Biochemist: The target is a head-tail adaptor protein from Cyclobacteriaceae, possibly just one domain of it: MNVGGFDRLVRIEEVSITRNSYGEEVIEWVEVETVFAEKYDKLNRESFQANQLVASTSTVFTMYFLDGVTERMRLVDLDTNVIYQIEGIKEVGYREGLQLLTFTKDRFSNE

The starting minibinder is: SLEKMFKVFDKALEKARDDPELAERIAKAVAKNVIALAKIYPSQLEEIKKELKNFSPGSKKQLAKVFEPFHEEEPEDYIKELIEVLKQ

Here is the predicted structure of the unmutated complex.
Amino acid sequence: MNVGGFDRLVRIEEVSITRNSYGEEVIEWVEVETVFAEKYDKLNRESFQANQLVASTSTVFTMYFLDGVTERMRLVDLDTNVIYQIEGIKEVGYREGLQLLTFTKDRFSNE
Amino acid sequence: SLEKMFKVFDKALEKARDDPELAERIAKAVAKNVIALAKIYPSQLEEIKKELKNFSPGSKKQLAKVFEPFHEEEPEDYIKELIEVLKQ
Repeated sequence: MNVGGFDRLVRIEEVSITRNSYGEEVIEWVEVETVFAEKYDKLNRESFQANQLVASTSTVFTMYFLDGVTERMRLVDLDTNVIYQIEGIKEVGYREGLQLLTFTKDRFSNE
Repeated sequence: SLEKMFKVFDKALEKARDDPELAERIAKAVAKNVIALAKIYPSQLEEIKKELKNFSPGSKKQLAKVFEPFHEEEPEDYIKELIEVLKQ
């Protein structure tokens, strides 16, 4: 774990489902934790599979250990406002850190 | 490096000064990271204290308030030392 590498301010969020005054379900993303994390882009945008160009982006965030983080949560980079979906969670050391394996959707992409 | 990272922390606190809710969230994020670093890497405590001493006076005052509850929950000497530096 890189001691001096936690320089990205991020927010971990979870879904909260409430009902409005009309009885309709309202889905909100609420803060679980705001933390400084290390951000590392693991994969370039392209790979070849079966003679097809497949573009993908994986980003690993490393933070201090926190109980209760799940793959149903998401991460927002507060400097860029890019949203990352959590695909996997790996503990680093014994309760020292977490690595969050994330996937981002291009915010300017049509679909 | 620790110096570069702490510079980012201090700048984030300064940028948030006009938004009290954001400022408190950033201050808690800084405090949690600093406490975690000092716990995991106790040999870094003196360098951590040095970097905290260099924070702006406003940042130090805000962080001292945020550190107090952490020390109450986990009354470790290293957390007390961090609070003492922030109050200088």

Structural biologist: Every structure and effect we discuss comes from computation, and none from experiment.

Biochemist: The first mutant is S1W+K32R, at the binder's N-terminus and in helix 2. What happens?

Structural biologist: It ranks far worse. Originally the binder's S1 grazes target G4, while its K32 lies against target Y64 and forms a salt bridge with target E33. The mutant cannot be placed reliably on the target, so there are no new contacts to interpret, and neither change can be singled out.

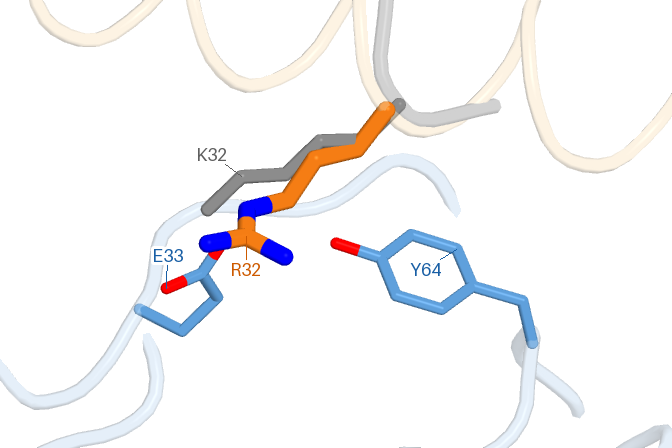
K32R near target E33 and Y64, with the old side chain gray, the new one orange and target residues blue. The close-ups each come from a single predicted structure, whose polar contacts are dashed; the text goes by what most predictions agree on, which may be fewer bonds.

Biochemist: What about V30A, in helix 2 of the starting design?

Structural biologist: Predicted affinity falls. Alanine still touches target F36, as valine does, but binder L37 loses its contact with target F6. Removing two methyl groups probably leaves a looser fit around the F36 ring.

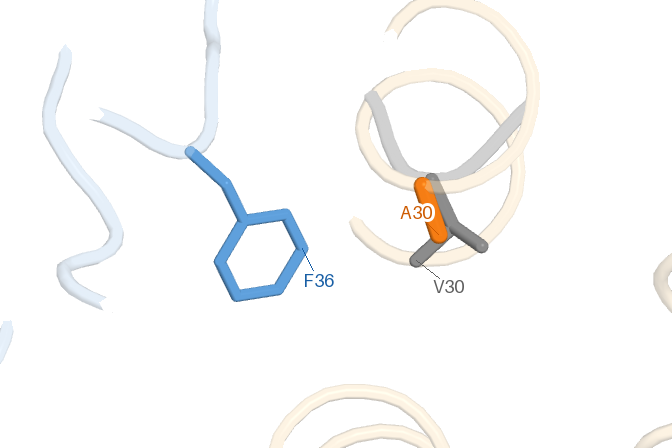
V30A beside target F36.

Biochemist: And M5L+F9M, both in helix 1?

Structural biologist: That pair is expected to hurt badly. Leucine keeps methionine's contacts with target G4 and F6 and adds D7, and the new M9 still meets target F36. Elsewhere, though, binder L2 leaves target V3, binder L37 leaves target F6, and binder N33 loses its hydrogen bond to the target's F36 backbone. The interface seems to shift, but this mutant alone cannot say which change is responsible.

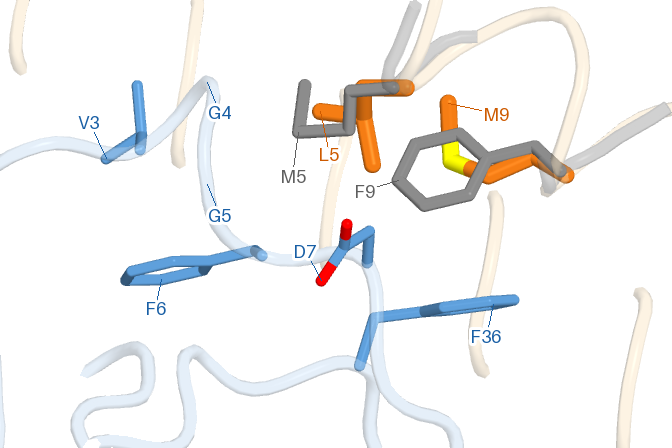
M5L+F9M with target V3 through D7 and F36.

Biochemist: How does L37E, in helix 2, compare?

Structural biologist: It ranks far below the starting design. Leucine rests against target V3 and F6, whereas glutamate finds no stable partner. Binder L2, M5 and I26 also lose contacts, with target V3, G4 and L9 respectively. A carboxylate is costly to strip of water, and this nonpolar patch probably offers nothing in return.

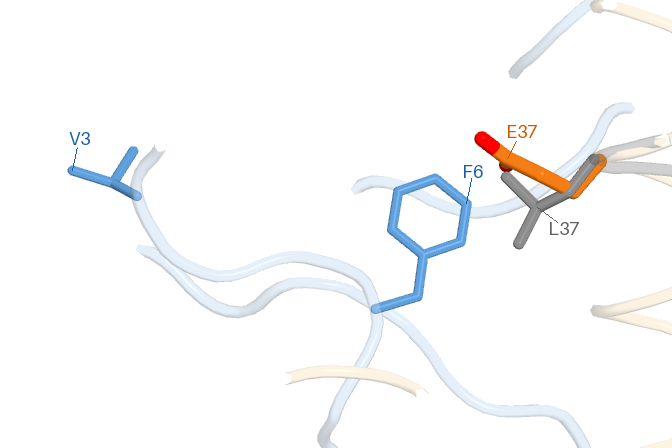
L37E near target V3 and F6.

Biochemist: What does M5T+R25N do, with one change in helix 1 and one in helix 2?

Structural biologist: Predicted affinity drops sharply. Threonine stays against target F6 and hydrogen-bonds to the backbone of G4, where methionine simply nestles. Asparagine, shorter than arginine and uncharged, gives up the salt bridge with target E31 and makes no lasting contact. The new hydrogen bond apparently cannot compensate, though the two changes can't be separated.

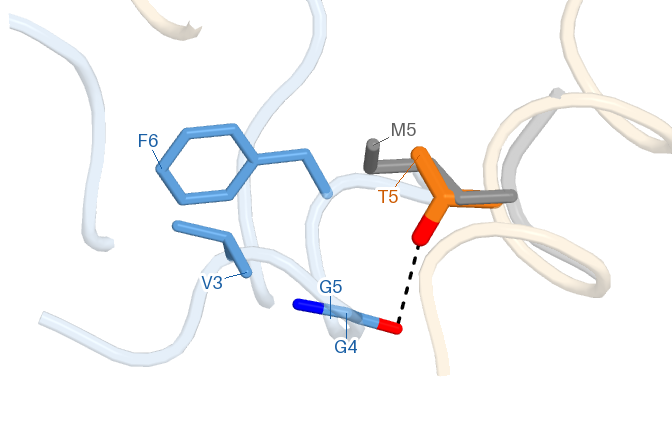
M5T beside target V3, G4, G5 and F6.

Biochemist: Next is A29L, in helix 2.

Structural biologist: This is expected to hurt a great deal. Alanine sits close against T34, V35 and F36 on a target strand, and with leucine the prediction settles on no dependable binding arrangement. My inference is that the helix approaches the strand too closely to admit more than a small side chain.

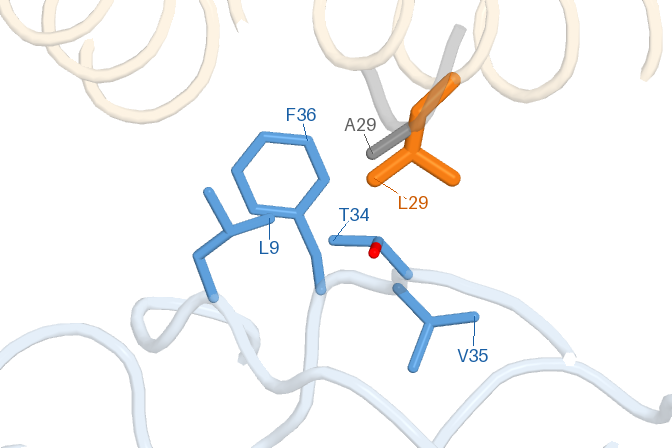
A29L with target L9, T34, V35 and F36.

Biochemist: One turn along that helix, what about N33R?

Structural biologist: The mutant ranks much worse. Asparagine touches target F36 and Y64 and hydrogen-bonds to the F36 backbone. With arginine, the binder's position becomes too uncertain to assign contacts. A long, charged side chain may simply not fit where a compact amide does.

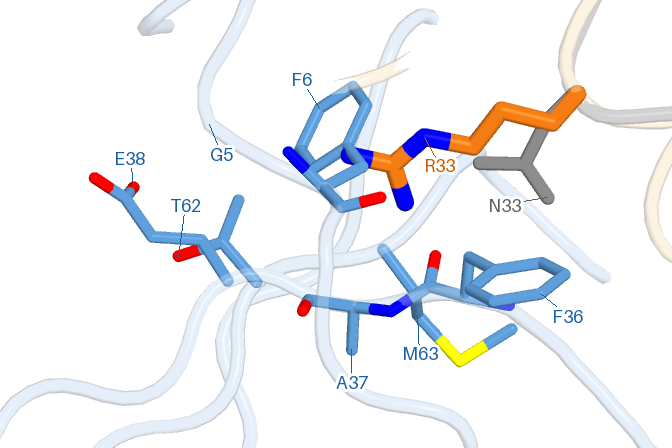
N33R laid onto the earlier design's pose, with target G5, F6, F36, A37, E38, T62 and M63.

Biochemist: How does A12H, in helix 1, fare?

Structural biologist: Predicted affinity rises. Alanine reaches only target F36. Histidine keeps that contact, extends to target L9 and hydrogen-bonds to D79 in a target loop. Its ring offers both a flat face and polar nitrogens, which plausibly suits a spot where nonpolar and acidic residues meet. The working design now carries A12H.

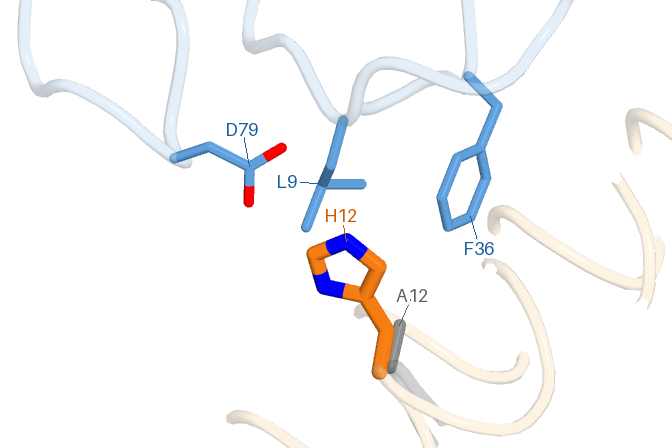
A12H with target L9, F36 and D79.

Biochemist: On that background, what does I40L do near the end of helix 2?

Structural biologist: It is expected to help. Isoleucine touches target M1 and E96; leucine keeps E96 and exchanges M1 for Y64. Binder M5 also gains a contact with target V3. Leucine branches farther from the backbone, which may present its methyl groups better to the tyrosine ring. I40L joins A12H in the working design.

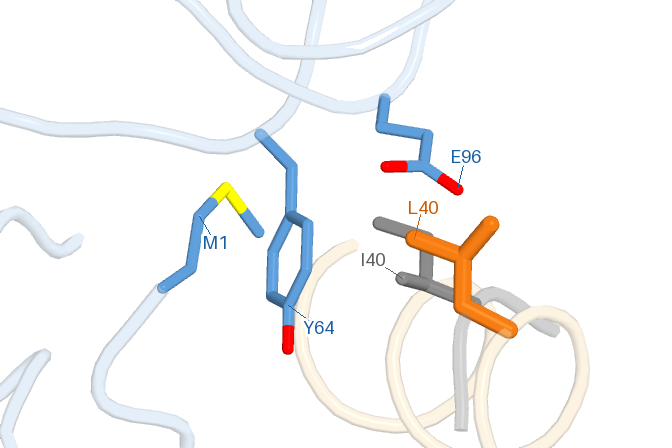
I40L with target M1, Y64 and E96.

Biochemist: What about M5L alone, in helix 1?

Structural biologist: It ranks far worse than the working design. Methionine now lies across target V3, G4 and F6, while leucine keeps only G4 and picks up D7. Binder L2 comes away from target V3, and binder L40 from target Y64. A branched side chain seems to follow this loop poorly, and M5L could by itself account for the result with M5L+F9M.

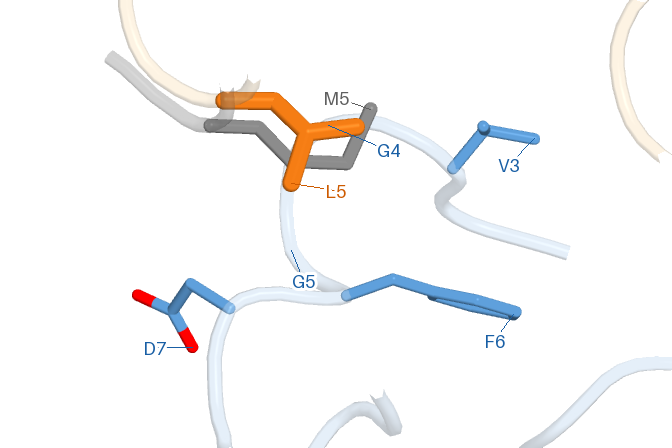
M5L beside target V3 through D7.

Biochemist: And an aromatic ring there, M5F?

Structural biologist: Again, predicted affinity falls steeply. Phenylalanine retains target V3, G4 and F6, and binder Y41 gains a hydrogen bond to the target's M1 backbone. Yet binder L2 and L40 lose the same contacts as with leucine. Perhaps the rigid ring reaches methionine's partners only by displacing the rest of the binder.

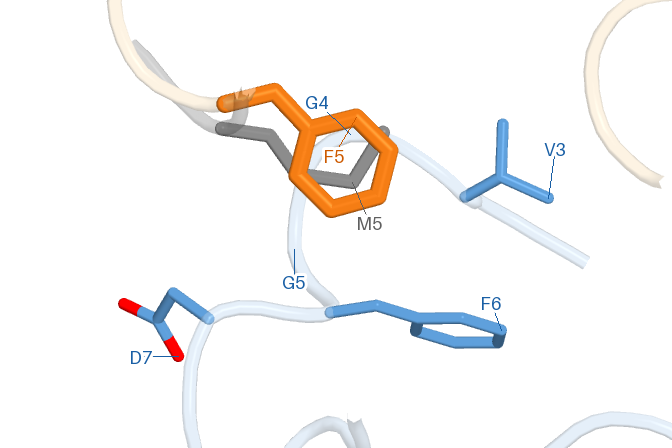
M5F beside target V3 through D7.

Biochemist: What happens with a small side chain, M5A?

Structural biologist: That too is expected to hurt considerably. Alanine only brushes target V3 and G4 and no longer reaches F6. Binder L2 loses target V3, although binder R25 gains target T34. Taken together, the substitutions suggest that this site needs methionine's combination of length and unbranched flexibility.

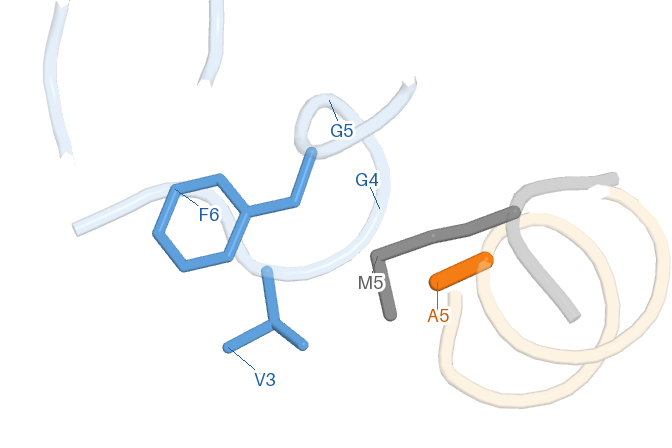
M5A beside target V3, G4, G5 and F6.

Biochemist: In helix 2, what comes of K32F+L37T?

Structural biologist: The pair ranks better. Position 32 gives up lysine's salt bridge with target E33, and phenylalanine settles against target V35, Y64 and L66. Position 37 trades leucine's contact with target V3 for a threonine that touches and hydrogen-bonds to target Y64. Covering nonpolar surface may be worth more than an exposed ion pair, but this mutant cannot divide the credit. Both changes enter the working design.

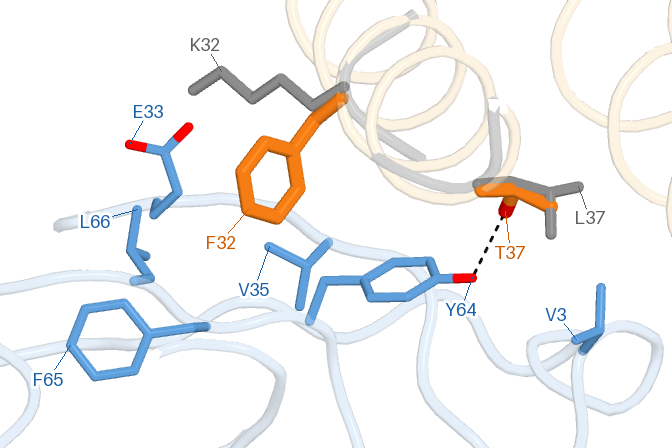
K32F+L37T with target V3, E33, V35, Y64, F65 and L66.

Biochemist: Back in helix 1, what about F9Y?

Structural biologist: Predicted affinity is essentially unchanged. Tyrosine preserves the contact with target F36 and adds a hydrogen bond to the target's F6 backbone. Binder M5 gains target D7, and binder N33 regains its hydrogen bond to target F36. However, binder L2, A29 and F32 lose target V3, T34 and V35 respectively. Gains and losses appear to cancel, and F9 stays.

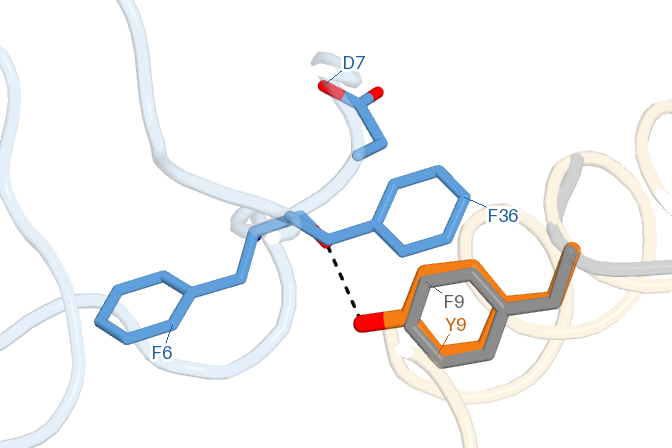
F9Y with target F6, D7 and F36.

Biochemist: And F9K at the same position?

Structural biologist: That one ranks worse. Lysine also touches target F36 and hydrogen-bonds to the F6 backbone, but binder S1 loses a backbone hydrogen bond with target G4, and binder I26 loses target F36. Since tyrosine is tolerated, an aromatic ring against F36 probably matters more than the added hydrogen bond.

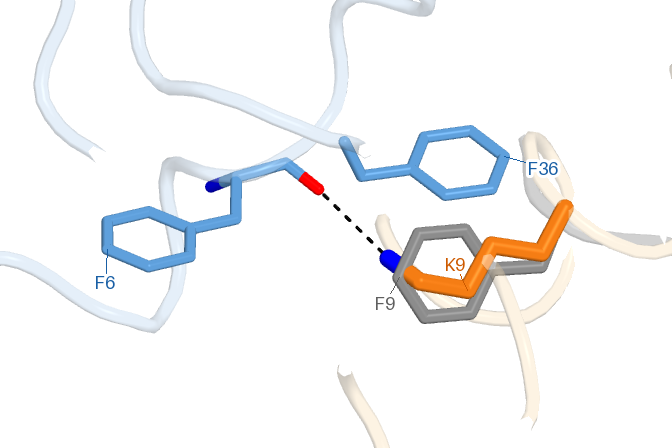
F9K with target F6 and F36.

Biochemist: What does A36D do in helix 2?

Structural biologist: The ranking hardly moves. Aspartate rests against target Y64 just as alanine does, with no new polar partner. Its charge can presumably stay in contact with water. The working design keeps alanine.

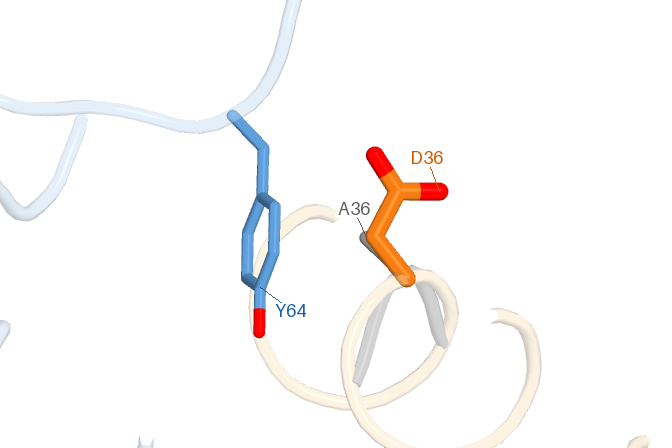
A36D beside target Y64.

Biochemist: How about R25K, earlier in that helix?

Structural biologist: It is expected to neither help nor hurt. Lysine reproduces arginine's contact and salt bridge with target E31, so either long, positive side chain appears adequate. R25 is retained.

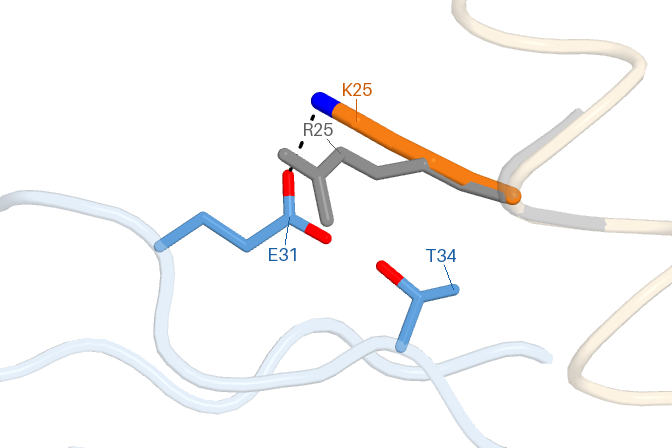
R25K near target E31 and T34.

Biochemist: And T37L, restoring the original residue in helix 2?

Structural biologist: It ranks about level with the working design, so threonine stays. Leucine returns to target V3, giving up the contact and hydrogen bond with target Y64. Binder N33 recovers its hydrogen bond to target F36 but leaves F6, and binder I26 loses target F36. Binder R25 gains target T34 while nearing the like charge of target R11. Because leucine does about as well with F32 present, K32F probably supplies most of the gain from K32F+L37T.

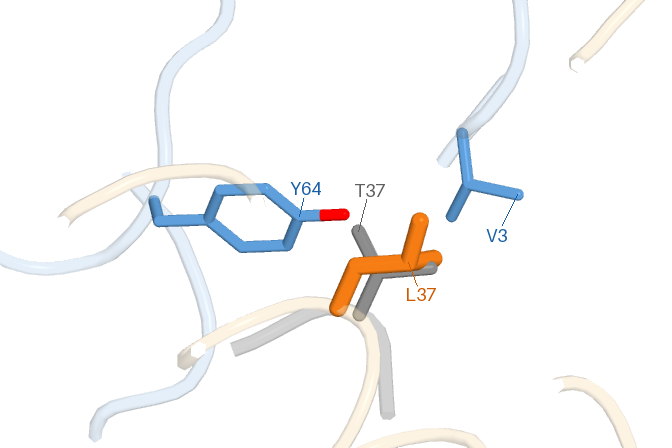
T37L with target V3 and Y64.

Biochemist: Which design comes out best overall?

Structural biologist: The one carrying A12H+K32F+L37T+I40L. It ranks far better than the start, and its interface is predicted with confidence, though actual binding is unknown. Its sequence is: SLEKMFKVFDKHLEKARDDPELAERIAKAVAFNVIATAKLYPSQLEEIKKELKNFSPGSKKQLAKVFEPFHEEEPEDYIKELIEVLKQ

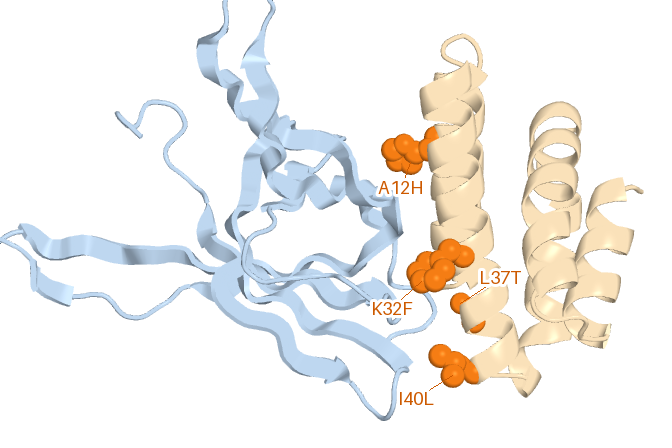
The final complex, with the target pale blue, the binder pale orange and side chains that differ from the start as orange spheres.

Biochemist: So what does this target want from a binder?

Structural biologist: The predictions favor closely fitted, largely nonpolar coverage of three areas. At the target's N-terminal loop, around V3, G4 and F6, they favor methionine at binder position 5, with L2 alongside. Around target F36 and L9, they favor an aromatic ring at binder position 9, histidine at 12, valine over alanine at 30, and a small residue at 29. The histidine's hydrogen bond to target D79 is absent from the final model, so its added surface contact may be the more dependable feature. Around target Y64, they favor phenylalanine at binder position 32, reaching target V35 and L66, along with a compact asparagine at 33 and leucine at 40.

Other positions allow a choice: arginine or lysine at binder position 25 opposite target E31, alanine or aspartate at 36, and threonine or leucine at 37. The predictions argue against replacing binder M5, crowding positions 29 and 33, or placing lysine at 9 or glutamate at 37. An extra hydrogen bond does not reliably raise predicted affinity, especially when neighboring contacts are lost with it.